Student: The target is a DUF4406 domain-containing protein from Prevotellaceae: MSKKKIYISSPITGYNLNERHKFFARIEKELTILGYKAVNPMSKPLSDSAPYTEHMKEDLRLLLGCDGIVVPNRWRCSKGCETERRVADACGIPVVGVIGEAHDLQILNAI

The starting binder is a nanobody, numbered sequentially along its chain: QVQLVESGGGVVQPGRSLRLSCAASGFTSSIALMGWYRQAPGKQRELVARILVPIGTINYADSVKGRFTISRDNSKNTMYLQMNSLKPEDTAVYYCAAVVPQEGEFPKFYWGQGTQVTVSS

Co-folded model of the target and the binder:
């Protein structure tokens, strides 16, 4: 049986890229411990110089292949995260975790 | 048969302390996460503190950092939550939880029955 694939949604634009890579890698490790297969959008083979819309299209393609999403608690403060959350909601992709203010993964009580 | 049994709840004045205990038994699969959740009247159940068991990483909700401490006693298979400087906002039913990975499925949550903590003047 294949593991459930979980997309990691967290802001990237406007942040230090090296810090963001480390952060996404940490969340990926925690999801792996919980028995998931993490889908890390920062691992995609797209140049940092590619337009925002090309990044967004590829990220949404990755999301649509997932069984669940982890979202930041302040997802409305990021255009990318807001878009990802709304697409997940529209497509029935459940939120399985929240990234809290302390940048910690909080797994939700799913039914 | 899997069991999580909480104890230590009660009614206390603001500024006081309580210590919750959770005794776990009957688990035959690896536990990925153990933690404390709480649910106040009219609110959704929220994480308070958790331990990611294989690597020992501990996290707290922002609202309890510096006041609450989670710990485990491996010899007794018991988890604790030390709650200091309690506030009325901490009033809730507190649940012990364990999360067990499942192949091909979402992880299974196991819950205790809950213990009431009431902080009032």
């Amino acid at each position: 049986m294949s593991k459930k694939k979980i997309y990691i949604s967290s802001p990237i634009t406007g942040y230090n890229l090296n810090e963001r890579h480390k952060f996404f890698a940490r969340i990926e490790k925690e999801l792996t411990i919980l028995g998931y297969k993490a889908v890390n959008p920062m691992s995609k083979p797209l140049s940092d110089s590619a337009p925002y819309t090309e990044h967004m299209k590829e990220d949404l393609r990755l999301l649509l292949g997932c069984d669940g999403i982890v979202v930041p608690n302040r997802w409305r403060c990021s255009k990318g995260c807001e878009t990802e959350r709304r697409v997940a909601d529209a497509c029935g992709i459940p939120v399985v975790g929240v990234i809290g203010e302390a940048h910690d993964l909080q797994i939700l009580n799913a039914i | 048969q899997v069991q999580l049994v909480e104890s230590g709840g009660g009614v206390v004045q603001p500024g006081r302390s309580l210590r919750l205990s959770c005794a776990a038994s009957g688990f035959t699969s690896s536990i990925a996460l153990m933690g404390w959740y709480r649910q106040a009247p009219g609110k959704q159940r929220e994480l308070v503190a958790r331990i990611l068991v294989p690597i020992g990483t501990i996290n707290y909700a922002d609202s309890v950092k510096g006041r609450f401490t989670i710990s485990r006693d491996n010899s007794k298979n018991t988890m604790y939550l030390q709650m200091n400087s309690l506030k009325p906002e901490d009033t809730a039913v507190y649940y012990c939880a364990a999360v067990v990975p499942q192949e091909g499925e979402f992880p299974k949550f196991y819950w205790g029955q809950g213990t009431q903590v009431t902080v009032s003047s």

Tutor: All structures and effects on binding here are computed, so they are presumably reasonable estimates, but none has been measured.

Student: The first trial is F106I. In the binder's CDR3, F106 rests against target K4, Y36, D67 and V96. What does isoleucine do there?

Tutor: It is predicted to weaken binding, so the starting design remains the baseline. The variant cannot be placed reliably on the target, leaving no new contacts to interpret. A smaller, branched side chain probably cannot cover the surface that the ring does.

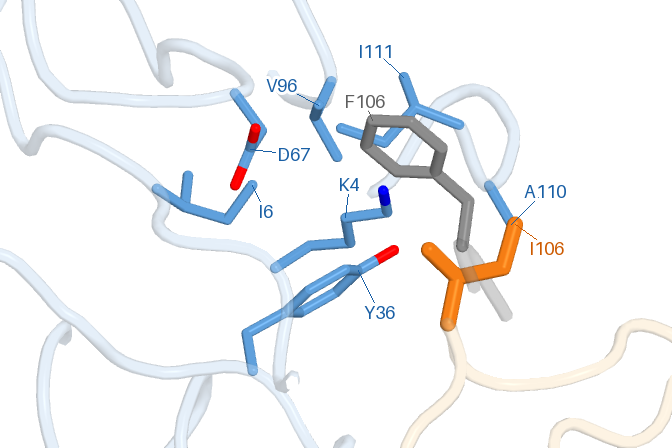
F106I is shown with the old side chain in gray, the new one in orange, and target residues including K4, Y36, D67 and V96 in blue. Throughout, dashed lines are the polar contacts of just the one model drawn; only those that persist from model to model count as bonds in the text.

Student: What about L33M in CDR1, where the leucine touches target L34?

Tutor: Predicted binding is stronger, and L33M joins the baseline. The methionine only grazes target L34, while binder P101 gains a contact with target G35. A flexible, unbranched chain may let the neighboring loop settle closer.

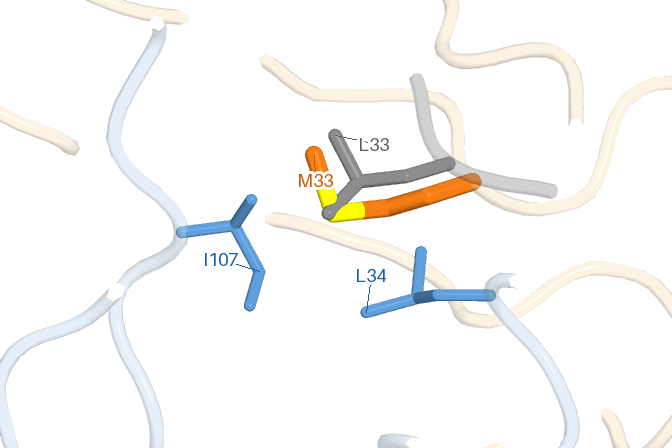
L33M is shown beside target L34 and I107.

Student: F106W changes the ring that lies against target K4, Y36, D67 and V96. How does tryptophan compare?

Tutor: It is predicted to stabilize the complex and is carried forward. W106 keeps those partners and adds target I6, P94 and A110, while binder M33 reaches target I107. The larger ring system likely covers more of this patch, where nonpolar side chains and the hydrocarbon stretch of a lysine offer surface for packing.

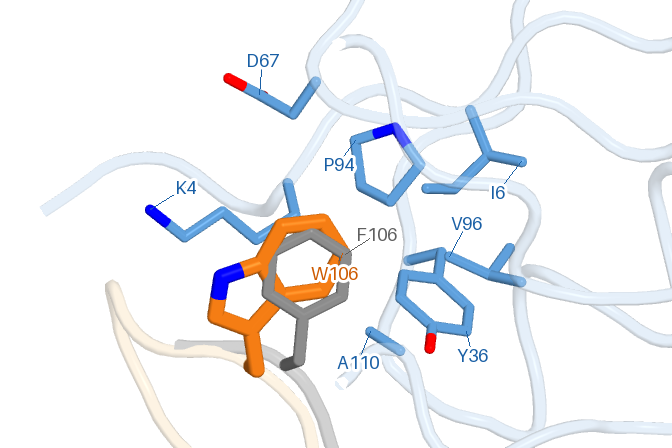
F106W is shown among target K4, I6, Y36, D67, P94, V96 and A110.

Student: And W106K, putting lysine on that patch around target I6, Y36 and V96?

Tutor: The modelled interaction gets much weaker, so tryptophan stays. Lysine leaves the patch and touches target I111. Elsewhere, binder P107 gains target L34 and G35, and binder F109 gains target A110, but binder M33 and P101 lose target I107 and G35, respectively. A thin, charged chain seems a poor substitute for a broad ring, even with target D67 available as a partner.

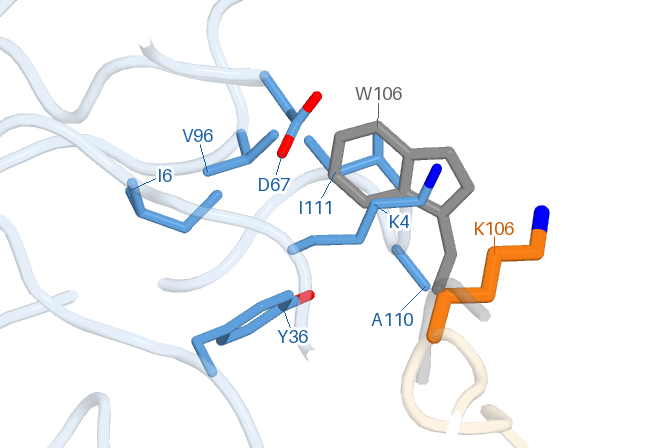
W106K is shown with target residues including K4, Y36, D67, V96 and I111.

Student: In CDR2, I55 contacts target I33. What happens with I55V?

Tutor: Predicted affinity is about the same, and the baseline keeps isoleucine. Valine still reaches target I33, which suggests that the extra carbon contributes little.

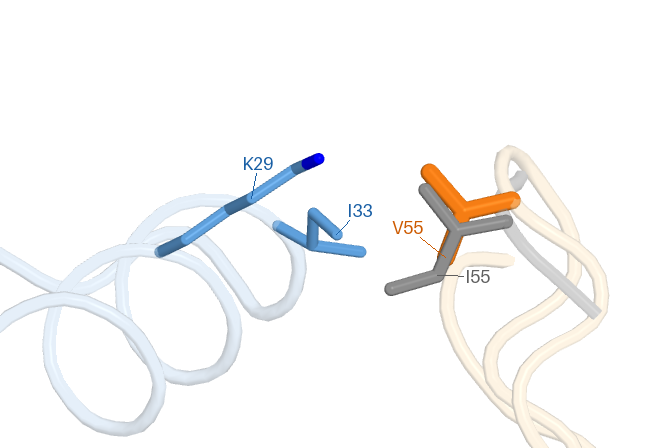
I55V is shown near target K29 and I33.

Student: Next is F109D in CDR3. The phenylalanine sits against target L108 and N109.

Tutor: That edit is predicted to destabilize the complex greatly and is dropped. Aspartate only brushes target N109, and binder M33 loses target I107. The likely cost is lost nonpolar packing, along with a charge that has no evident partner.

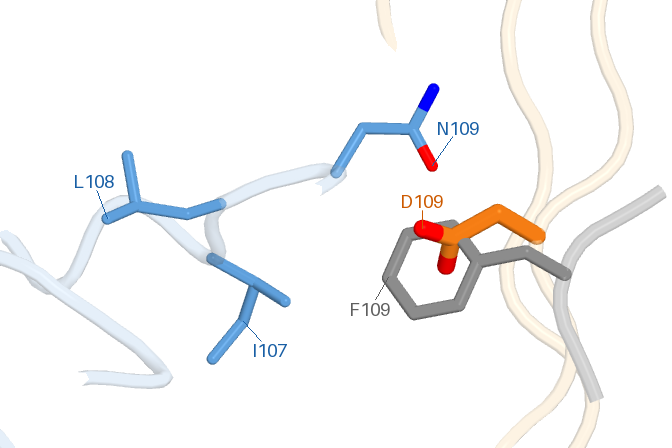
F109D is shown with target I107, L108 and N109.

Student: What does F109Y do at the same spot, beside target L108 and N109?

Tutor: Predicted binding is weaker, though the drop is smaller than with aspartate, and phenylalanine stays. Tyrosine holds target N109 but gives up L108, and binder M33 again loses target I107. Keeping the ring probably helps, while the added hydroxyl may be awkward to accommodate.

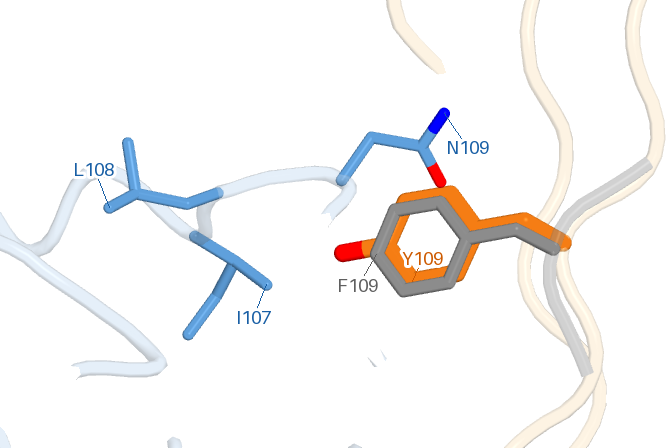
F109Y is shown next to target I107, L108 and N109.

Student: R50 in CDR2 forms a salt bridge with target E30 and a hydrogen bond to the backbone of target L105. What follows from R50A?

Tutor: The modelled interaction gets stronger, and R50A enters the baseline. Alanine makes no lasting contact itself. However, binder N59 now hydrogen-bonds to target E30 and touches target L105, while binder L52 gains target I33. Removing the long arginine may let its neighbors fit better. A salt bridge is not always a net gain, because both charges must shed water to form it.

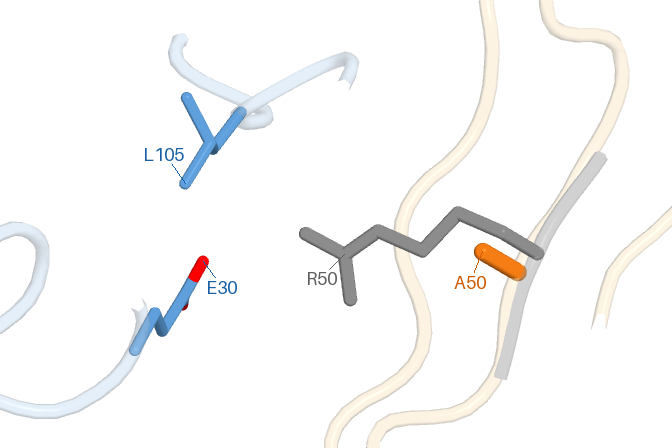
R50A is shown with target E30 and L105.

Student: P101 in CDR3 lies against target L34 and G35. How does P101I fare?

Tutor: Predicted affinity is far lower, so proline is retained. No dependable bound arrangement emerges. Proline restricts the backbone, and the loop may need that constraint to hold its shape.

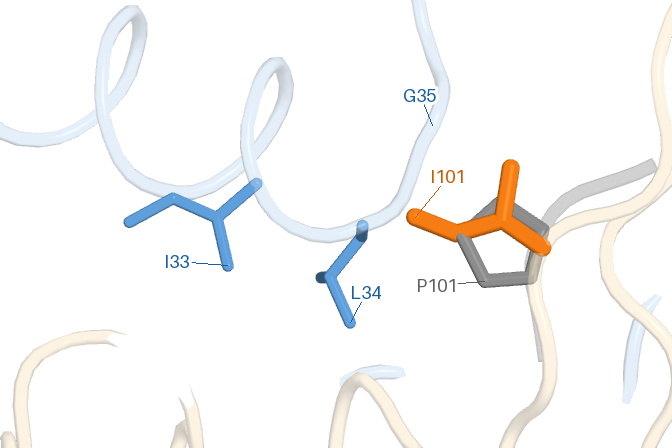
P101I is shown beside target I33, L34 and G35.

Student: And P107R? This CDR3 proline touches target Y36.

Tutor: It is predicted to weaken binding sharply, and the baseline stands. The variant's position on the target is uncertain, so any explanation is tentative. Proline often stacks well on aromatic rings, and a flexible, charged arginine may sacrifice both that fit and the backbone shape next to binder W106.

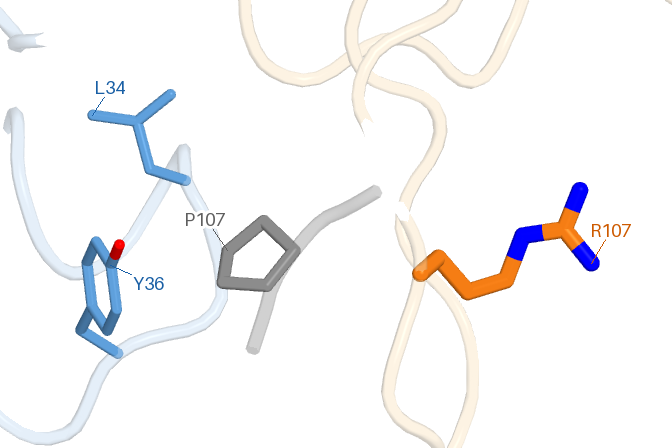
P107R is shown with target L34 and Y36, with the variant laid onto the earlier design's pose.

Student: What if the proline against target L34 and G35 becomes valine, P101V?

Tutor: Predicted binding is much weaker, and P101 stays. Valine keeps both contacts, but the interface shifts elsewhere. Binder A32, I55 and N59 lose their links to target I33, K29 and E30, respectively. Binder N59 and Y60 form hydrogen bonds with target L105 and Q106, and binder D62 comes near the like charge of target E101. Together with the isoleucine result, this suggests that proline's geometry matters beyond its nonpolar contact.

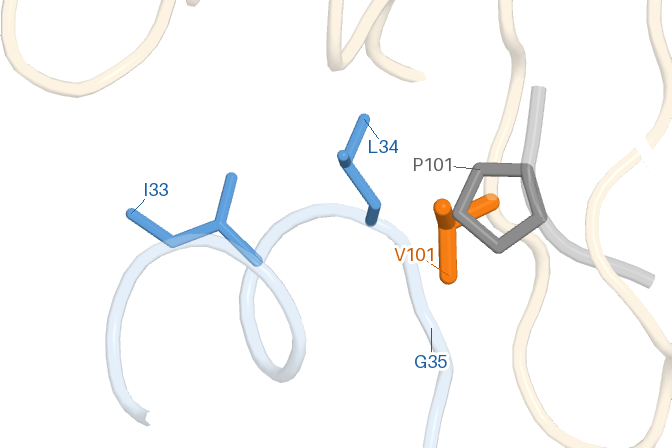
P101V is shown with target I33, L34 and G35.

Student: E103 in CDR3 has no persistent target contact in the baseline. What does E103R do?

Tutor: It is predicted to destabilize the complex substantially and is left out. Arginine touches target M1, which does not explain the result. Reversing the charge might disturb the loop or be unfavorable near the target's lysine-rich N-terminus.

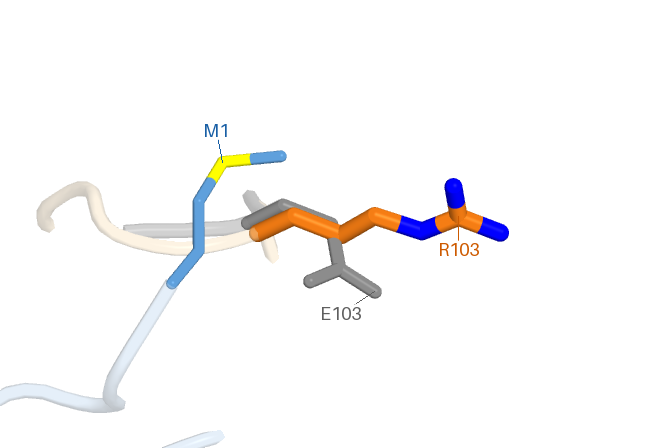
E103R is shown near target M1.

Student: Its neighbor G104 just skims target S2 and K4. What about G104Y?

Tutor: The modelled interaction is essentially unchanged, so glycine remains. Tyrosine lies against target M1 and S2, while binder L52 loses target I33 and binder P101 loses target G35. The gains and losses may cancel.

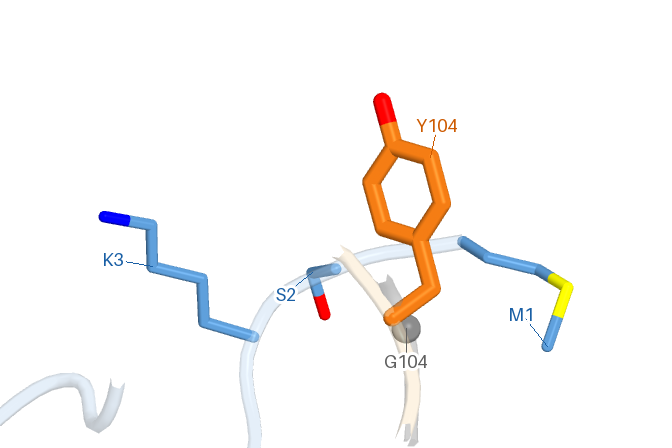
G104Y is shown with target M1, S2 and K3.

Student: In the current baseline, binder F109 contacts target A110. How does F109L compare?

Tutor: Predicted affinity is much lower, and F109 is kept. Leucine still touches target A110, but binder N59 and Y60 lose their hydrogen bonds to target E30 and D104. Binder D62 also leaves target G100 and approaches the negatively charged target E101. Given the aspartate and tyrosine results, a flat, wholly nonpolar ring seems to seat the binder best.

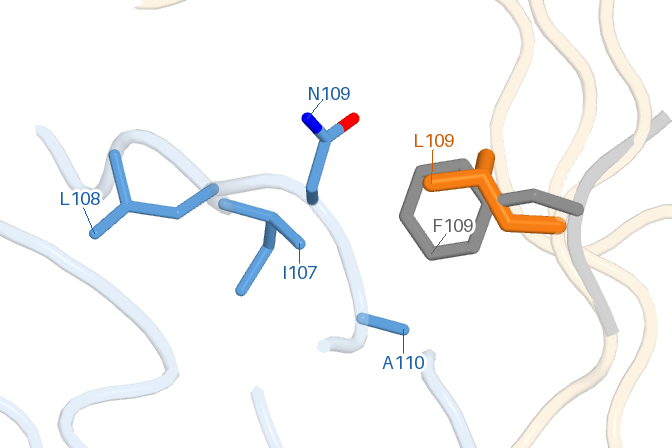
F109L is shown beside target I107, L108, N109 and A110.

Student: A32 in CDR1 nestles against target I33 and L34. What is the effect of A32I?

Tutor: The modelled interaction gets far weaker, so alanine stays. Isoleucine keeps only target L34, and binder P101 loses target L34 and G35, although binder N59 gains a hydrogen bond to the backbone of target L105. The added bulk probably props the binder away from the end of the target helix.

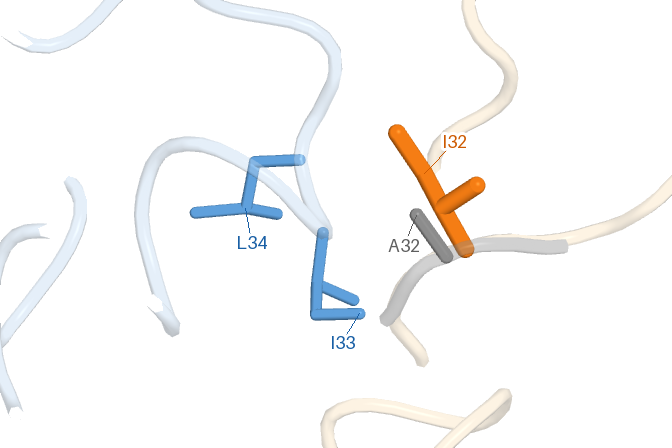
A32I is shown against target I33 and L34.

Student: Binder W106 now contacts target K4, I6, Y36, D67 and V96. What happens with W106P?

Tutor: It is predicted to weaken binding greatly and is not adopted. Proline touches only target K4 and I111. Binder I55 loses target K29, and binder N59 trades its bond to target E30 and its packing against target L105 for a hydrogen bond to that leucine's backbone. Binder Y60 bonds to target Q106, and binder D62 nears the like-charged target E101. Proline is probably too small to cover the patch and may also bend the loop.

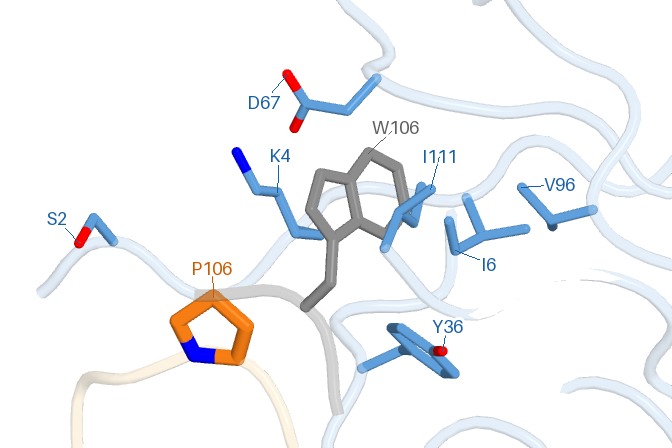
W106P is shown with target residues including K4, I6, Y36, V96 and I111.

Student: Which design comes out best overall?

Tutor: The one carrying L33M+R50A+F106W, whose predicted binding is far stronger than the starting design's and whose interface is modelled with confidence: QVQLVESGGGVVQPGRSLRLSCAASGFTSSIAMMGWYRQAPGKQRELVAAILVPIGTINYADSVKGRFTISRDNSKNTMYLQMNSLKPEDTAVYYCAAVVPQEGEWPKFYWGQGTQVTVSS

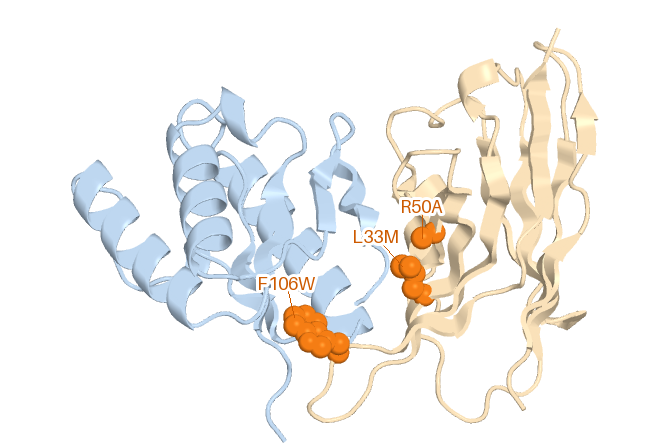
The whole final complex is shown with the target in pale blue, the binder in pale orange, and the side chains changed by L33M+R50A+F106W as orange spheres.

Student: So what does this target want from a binder?

Tutor: The predictions favor a large aromatic at binder position 106, with tryptophan the best of those tried, covering target K4, I6, Y36, D67 and V96. Elsewhere in CDR3, they favor proline at 101 against target L34 and G35, proline at 107 against target Y36, and phenylalanine at 109 beside the target's C-terminal tail.

Facing the helix that carries target E30, I33 and L34, the preferred binder residues are a small alanine at 32, a flexible methionine at 33 and alanine in place of arginine at 50, which leaves binder N59 to bond with target E30. Binder L52, P54 and I55 add nonpolar packing there. The binder's framework residues Y37, Y60, D62 and K65 make polar contacts along target E101 to I107, though no trial edits them.

Valine at binder position 55 and tyrosine at 104 appear tolerated without benefit. The predictions argue against giving the binder more bulk at 32, reversing its charge at 103, replacing either CDR3 proline, or giving up the aromatic rings at 106 and 109.